How does a small helical protein grip a surface that is mostly greasy but broken up by polar groups? That is the problem posed by this site on an IS982 family transposase from Flavobacterium, where strands and helices mix aromatic and aliphatic side chains with lysines, an asparagine and exposed backbone. A binder has to cover the hydrophobic parts without stranding the polar ones. All structures and binding effects described here are predicted by computer, and none has been measured in a laboratory.

The target sequence, which may be one domain of the protein: MQYIIDSFPVAVCNNMRISNCKILKEEKWRGYTASMRNYFYGVKVQLLTTKNGIPIAFHFTLGKTADAKALGKMIDKLPVEASIYGDRAYTDYSLEDAVYERRCISLKIQRKSNAKRMDTLEQKNEKLKMRKKVETTISDIKKLFPRTIHAVTLNGFLIKLTLFVFWTPIK

The starting minibinder, 63 residues long: DEDEEEDDEKKEEYYKILKKILKKFAKNNKITNYAIESTIEFLLEVRSPEELDEFIEELEKAV

Computed backbone of the complex, before any changes:
């Protein structure tokens, strides 16, 4: 069965009020958004969906945690022989080989133009078709989460994040 | 060191407390149950026992 993994940030004090956001200045909270070429302090939400865009799991990681590290934890939710699709941030060739050998799970991660493991045209088309098929549904799920949470303490940030998760409708 | 065993027992106790609180306010569906568990695991990763006591007190006032 086919699944999709994606991630997005939830930042604290995404702008101007640095003096009000001292509690998340540690490196572990500092992440990078490649698509926007911008740093943030906060968490990332790792989202796992079916091929039809139905969410089956999500997981919070520190802003600094690499997406590929989170993938290893979320694979436990998948059945044997599953395929999981993700963008190039989820690249981990060692994990890819290990999960295939152990559980026949295929990591179908996007390849860079200069990747060590290149796709055939058929493989590229398969990955593109899958991402396009669920693009709108995943985008709608992302809109249910706040892009920033304004807080002056770490507990304040964590409380708002926690409360938002339980009031967010899932469709 | 024996501190690791005490930390694990305290974490399990906090897990149960947090799960009870969060289940009272969560909509009952499959994704919500995963969200509760992953949120608790994250909180236990980033907060100490003393900080969790404060967090729980503040959370109960907010809900």
């Amino acid at each position: 069965m086919q699944y999709i993994i994606d991630s997005f940030p939830v930042a604290v004090c995404n702008n101007m009020r640095i003096s009000n956001c001292k509690i998340l200045k540690e490196e572990k909270w500092r992440g990078y958004t490649a698509s926007m070429r911008n740093y943030f302090y906060g968490v990332k939400v790792q989202l796992l969906t079916t091929k039809n865009g139905i969410p089956i799991a999500f997981h919070f990681t520190l802003g600094k945690t690499a997406d590929a590290k989170a993938l290893g934890k979320m694979i436990d939710k998948l059945p044997v022989e599953a395929s999981i699709y993700g963008d190039r941030a989820y690249t981990d060739y060692s994990l890819e080989d290990a999960v295939y050998e152990r559980r026949c799970i295929s990591l179908k991660i996007q390849r860079k133009s200069n990747a060590k493991r290149m796709d055939t045209l058929e493989q590229k088309n398969e990955k593109l078709k899958m991402r396009k098929k669920v693009e709108t549904t995943i985008s709608d799920i992302k809109k249910l989460f706040p892009r920033t949470i304004h807080a002056v303490t770490l507990n304040g940030f964590l409380i708002k994040l926690t409360l938002f998760v339980f009031w967010t409708p899932i469709k | 060191d024996e501190d690791e065993e005490e930390d694990d027992e305290k974490k399990e106790e906090y897990y149960k407390i947090l799960k009870k609180i969060l289940k009272k306010f969560a909509k009952n569906n499959k994704i919500t149950n995963y969200a509760i568990e992953s949120t608790i695991e994250f909180l236990l990763e980033v907060r100490s026992p003393e900080e969790l006591d404060e967090f729980i007190e503040e959370l109960e006032k907010a809900v």

The binder's first helix leans on target F166, its second lies along the strand spanning target F58 to L62, and its third meets the helix bearing target N155 and I159. Each mutant is made from, and compared with, the best design so far, called the incumbent. Residues belong to the binder unless marked as the target's.

## Mutant 1: positions 51 and 59

E51→D + L59→F gives a better predicted binder. In the third helix, L59 only grazes target I159 and L163, whereas phenylalanine rests against both and reaches target T162. D51 stays at the margin of target N155, as the glutamate did. The larger ring probably fills space that leucine left open, though the substitutions are not tested separately. Both are carried forward.

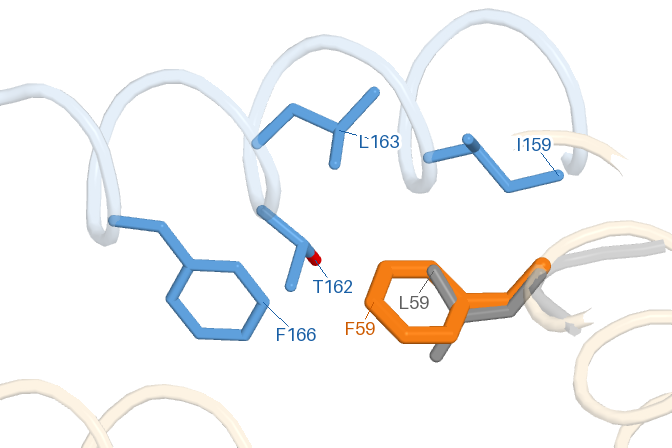
L59→F beside target I159, T162, L163 and F166, with the old side chain in gray, the new one in orange and target residues in blue. Each close-up shows one of several predicted models, with close polar atoms joined by dashes; the text follows the consensus of the predictions, so the two can differ.

## Mutant 2: positions 47 and 51

With R47→A + D51→N, the predicted effect is negative. R47, in the loop after the second helix, lies against target L154 and L158 and hydrogen-bonds to target N155. Arginine suits this mixed patch because it has a hydrocarbon stem and a polar tip. Alanine offers neither and scarcely reaches target L158, a plausible cause of the decline. N51 remains peripheral, and the incumbent stays.

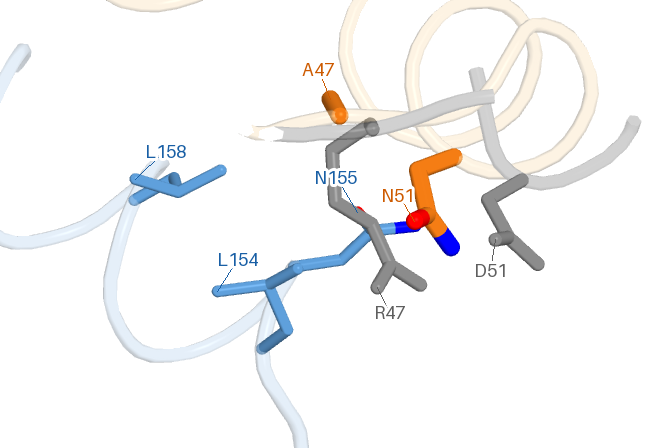
R47→A + D51→N near target L154, N155 and L158.

## Mutant 3: positions 45 and 55

E45→R + F55→L scores below the incumbent and is dropped. In the third helix, leucine keeps the phenylalanine's contacts with target N155 and I159 but misses target L158. R45, on the second helix, merely skims the target strand. F59 also loses target L163 and V46 slips off target L62, so the cost may be spread over several positions.

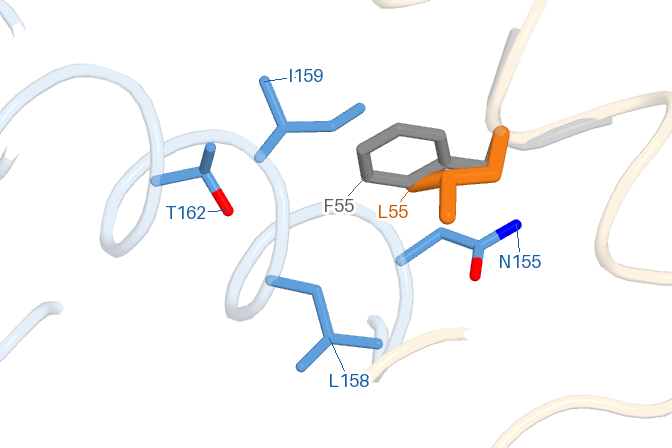
F55→L with target N155, L158, I159 and T162.

## Mutant 4: positions 47 and 58

R47→E + E58→Y is less likely to bind, by the model. Glutamate still touches target L158 but gives up target L154 and the hydrogen bond to target N155, and F55 loses part of its packing. Y58 adds contact with target I159 and L163, evidently too little to compensate. The result again suggests that arginine matters at 47, and neither substitution is kept.

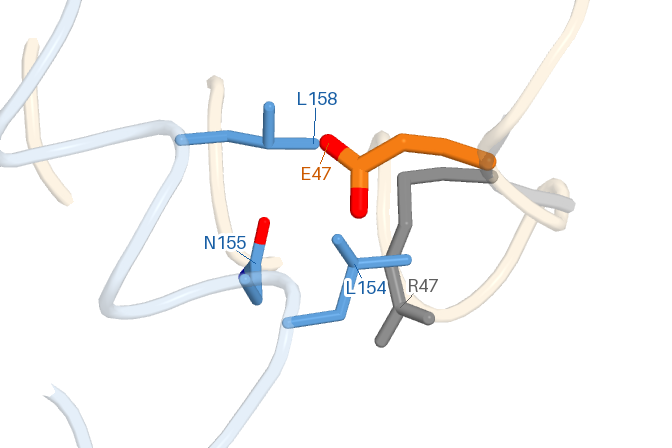
R47→E next to target L154, N155 and L158.

## Mutant 5: positions 22 and 55

Predicted affinity decreases sharply with L22→R + F55→I, and the pair is discarded. L22 in the first helix sits against target F166. Arginine finds no stable partner there, and neighboring F25 and A26 also come away from that ring. I55 retains the same target partners as phenylalanine. The likelier culprit is therefore the charge introduced into a hydrophobic cluster.

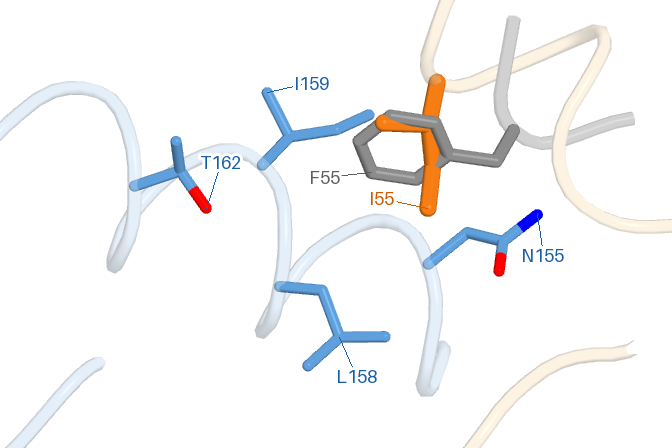
F55→I among target N155, L158, I159 and T162.

## Mutant 6: positions 34 and 59

Y34→Q + F59→M is a poorer predicted binder. Near the start of the second helix, glutamine trades the tyrosine's contact with target K77 for hydrogen bonds to target H59 and the backbone of target F58. M59 holds target I159 but loses target T162 and L163. New hydrogen bonds must repay the cost of shedding water, and these may not offset the lost packing. The incumbent stands.

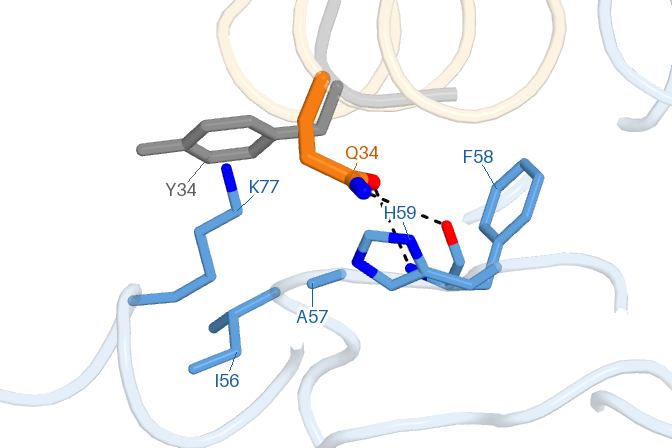
Y34→Q with target I56, A57, F58, H59 and K77.

## Mutant 7: positions 34 and 55

Y34→M + F55→I leaves predicted affinity about the same. Methionine moves to target I56, away from the tyrosine's partners, target A57 and K77. I55 preserves the contacts of F55, and E54 gains a hydrogen bond to target N155. Isoleucine thus seems tolerated, which strengthens the case against L22→R in mutant 5. The incumbent is retained.

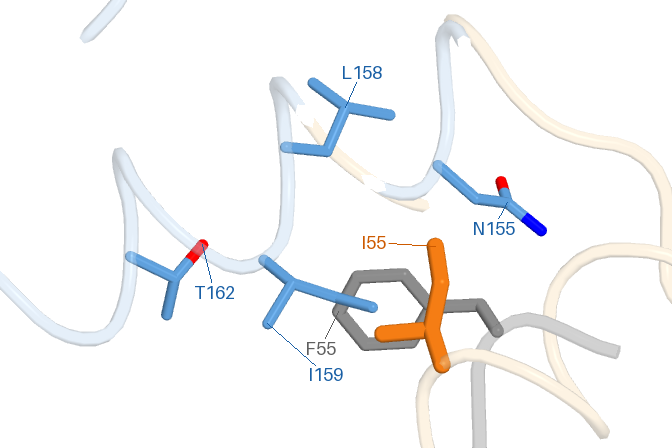
F55→I facing target N155, L158, I159 and T162.

## Mutant 8: positions 35 and 39

The predicted effect of A35→L + T39→F is negative. Both positions lie on the second helix, where A35 meets target F58 and T39 meets target F60. The replacements reach much further, leucine to target F60, V165 and F166, and phenylalanine to target L161, T162 and F166. However, Y34 loses target A57 and K77, and S38 loses its packing against target H59. So much added bulk may lever the helix out of position. The pair is set aside.

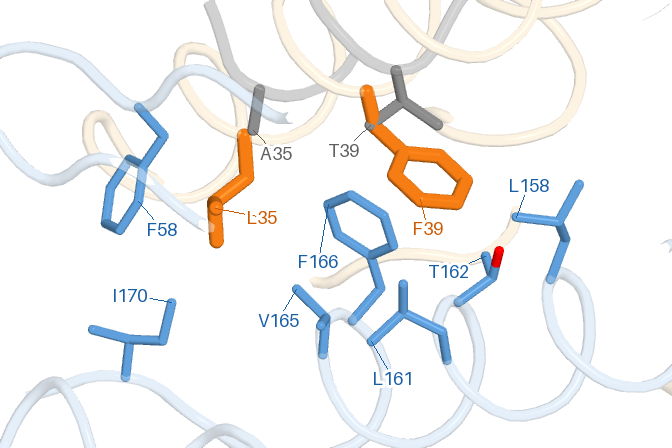
A35→L + T39→F amid target F58, L161, T162, V165 and F166.

## Mutant 9: positions 35 and 39

A35→T + T39→I scores far above the incumbent. Threonine keeps the contact with target F58 and adds a hydrogen bond to its backbone. Isoleucine stays against target F60 and extends to target T162, while T32 settles onto target I56. Set beside mutant 8, this suggests that modest growth fits here, with a hydroxyl for the strand backbone and hydrocarbon for the neighboring ring. The credit belongs to the pair, and both join the incumbent.

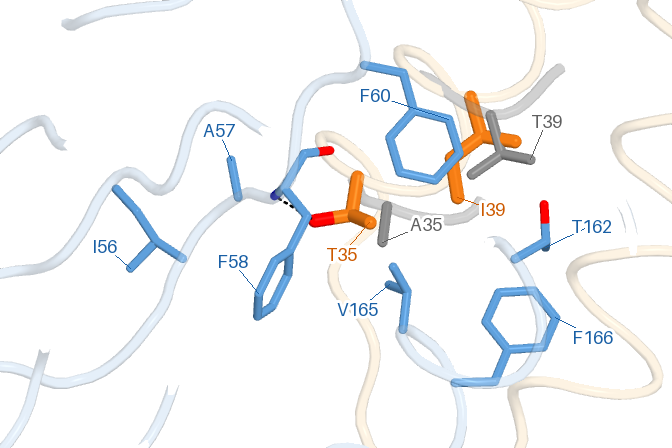
A35→T + T39→I near target I56, F58, F60 and T162.

## Mutant 10: positions 38 and 59

Predicted affinity decreases with S38→H + F59→L. On the second helix, S38 hydrogen-bonds to target H59. Histidine keeps a bond to that residue, now through its own backbone, and reaches target K73, but I39 loses target T162. Leucine at 59 once again only brushes target I159 and L163. This agrees with a preference for phenylalanine there, although histidine may share the blame. Neither is adopted.

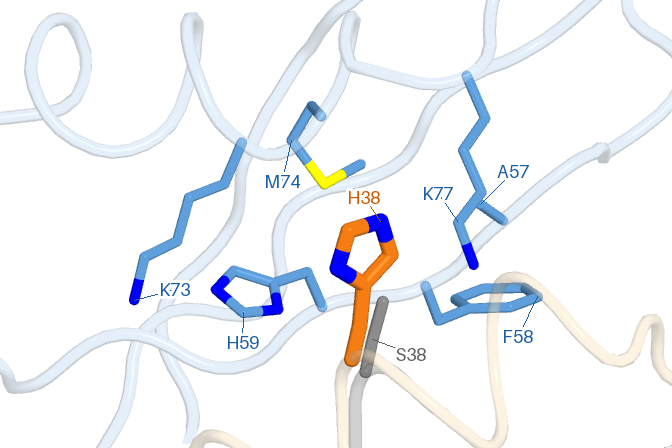
S38→H beside target H59, K73, M74 and K77.

## Mutant 11: positions 51 and 55

D51→H + F55→K is much less likely to bind, by the model, and is rejected. In the incumbent, the backbone of D51 hydrogen-bonds to target N155, and F55 covers target N155, L158 and I159. The mutant has no reliably placed complex, so its contacts cannot be read. Burying a lysine charge against leucine and isoleucine would be costly, but that explanation is only an inference.

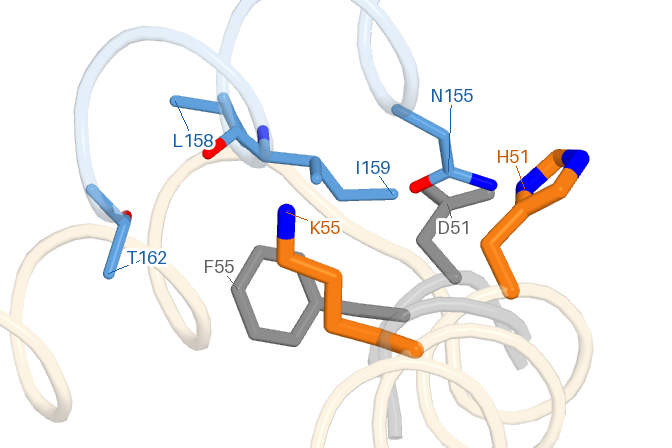
D51→H + F55→K with target N155, L158, I159 and T162.

## Mutant 12: positions 29 and 41

N29→M + E41→L scores level with the incumbent, which stays. In the loop after the first helix, methionine touches target F166 as asparagine did, and K30 picks up target I170. On the second helix, leucine forfeits the salt bridge between E41 and target K77 and finds no lasting replacement. Either that bridge contributes little, as is common for exposed ion pairs, or the changes cancel.

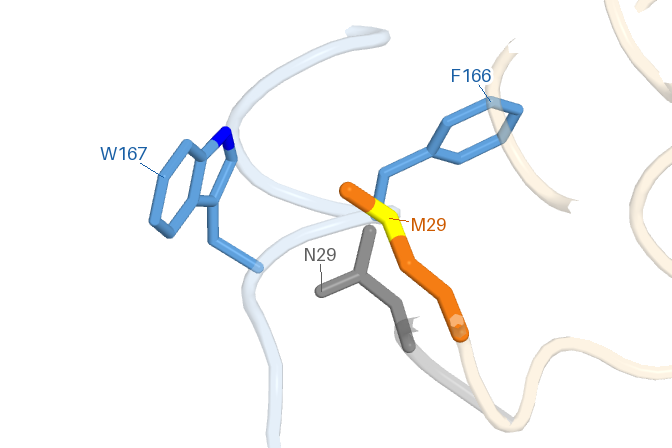
N29→M next to target F166 and W167.

## Mutant 13: positions 41 and 47

E41→Y + R47→W is a far poorer predicted binder. Y41 loses the salt bridge, a loss that mutant 12 tolerated. Tryptophan keeps the arginine's partners and even a hydrogen bond to target N155, but F55 loses target N155 and L158, and F59 loses target I159. The rigid indole may crowd the third helix, though these shifts do not clearly explain so large a fall. The incumbent is unchanged.

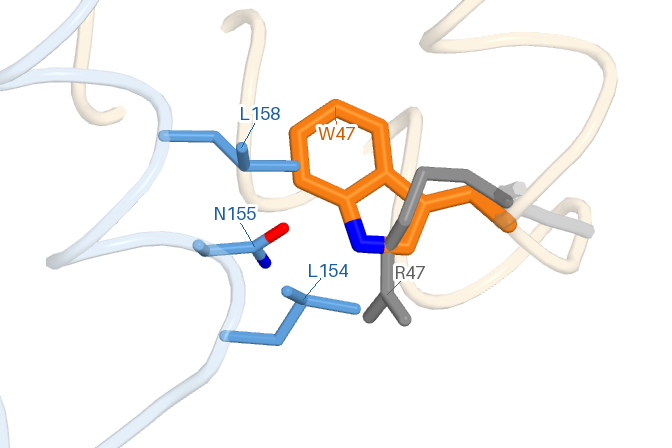
R47→W against target L154, N155 and L158.

## Mutant 14: positions 34 and 55

With Y34→M + F55→I, predicted affinity increases. This time methionine keeps target A57 and K77 and also reaches target L48. I55 holds target N155 and I159 while giving up target L158. Elsewhere, I36 gains target F166, I39 gains target V165, and E54 hydrogen-bonds to target N155.

The same pair was neutral in mutant 7, before T35 and I39 were present. Those residues may seat the second helix so that the flexible methionine finds a better niche, a reason to retest neutral substitutions once their neighbors change. Both are carried forward.

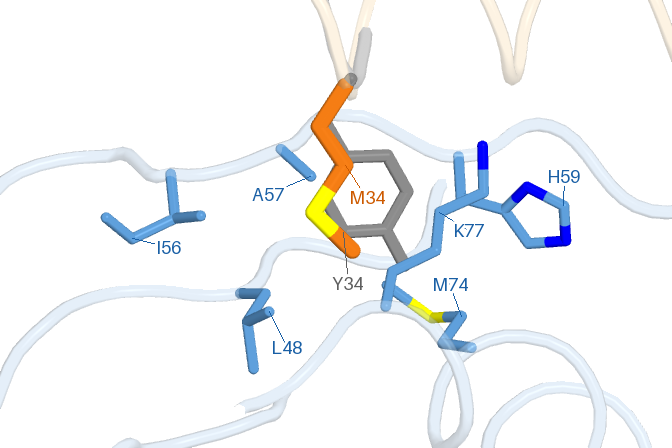
Y34→M among target L48, I56, A57 and K77.

## Mutant 15: positions 46 and 62

V46→M + A62→L makes no appreciable predicted difference. At the end of the second helix, methionine keeps the valine's contact with target W29 and adds target L62. Near the binder's C-terminus, leucine meets target L163 just as alanine did. The smaller side chains appear sufficient at these edges, and they remain.

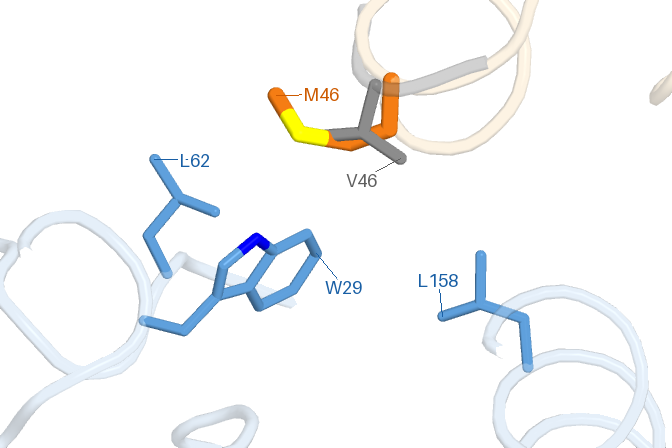
V46→M near target W29, L62 and L158.

## Mutant 16: positions 30 and 38

K30→Y + S38→G is about as likely to bind as the incumbent, by the model. In the first loop, tyrosine has only glancing contacts in place of the lysine's packing against target K171, and glycine largely releases target H59. Meanwhile, M34 gains a backbone hydrogen bond to target H59, and E45 forms a salt bridge with target K73. Gains and losses may balance, and the incumbent holds.

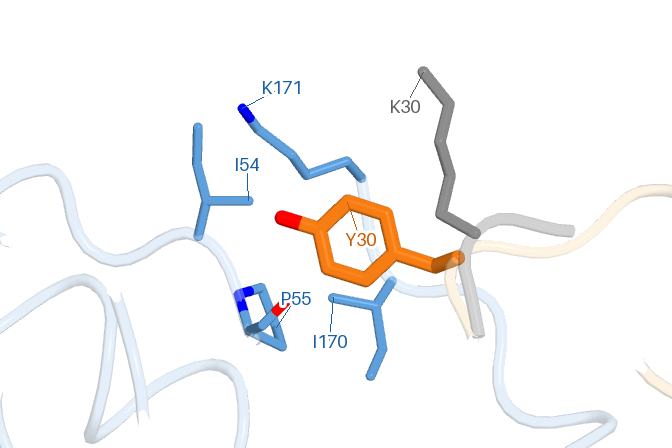
K30→Y with target I54, P55, I170 and K171.

## What the target wants

The best design is mutant 14, which scores far above the start and has a confidently modelled interface. It carries Y34→M + A35→T + T39→I + E51→D + F55→I + L59→F.

Its sequence: DEDEEEDDEKKEEYYKILKKILKKFAKNNKITNMTIESIIEFLLEVRSPEDLDEIIEEFEKAV

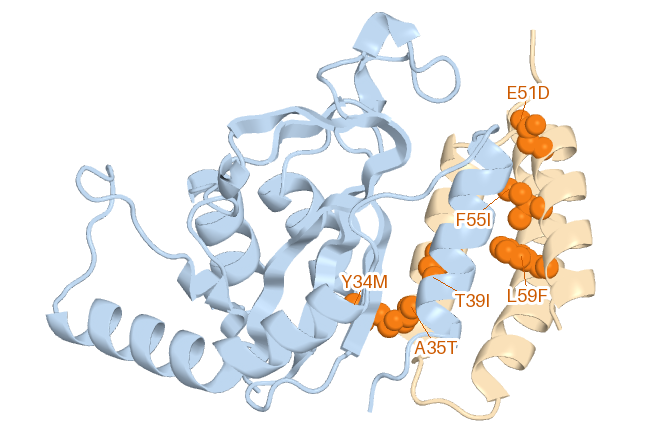
The whole final complex, with the target in pale blue, the binder in pale orange and the side chains that differ from the start as orange spheres.

The predictions favor a hydrophobic face of carefully matched size. L22, F25, A26, I31 and I36 gather around target F166. Along the strands, the preferred combination is flexible M34, a threonine at 35 that bonds to the backbone of target F58, and medium-sized I39 against target F60. F42, never varied here, spans target W29, V43 and F60 to L62.

Against the helix bearing target N155, the model prefers arginine at 47 for its mix of packing and hydrogen bonding, isoleucine or phenylalanine at 55, and phenylalanine at 59. D51 and E54 supply further hydrogen bonds to target N155.

The predictions argue against positive charge at 22 or 55, large side chains at 35 and 39 together, and replacing R47 or F59, although each of these lessons comes from paired substitutions. Added hydrophobic bulk at 29, 30, 41, 46 and 62 brings no predicted gain in the pairs tried.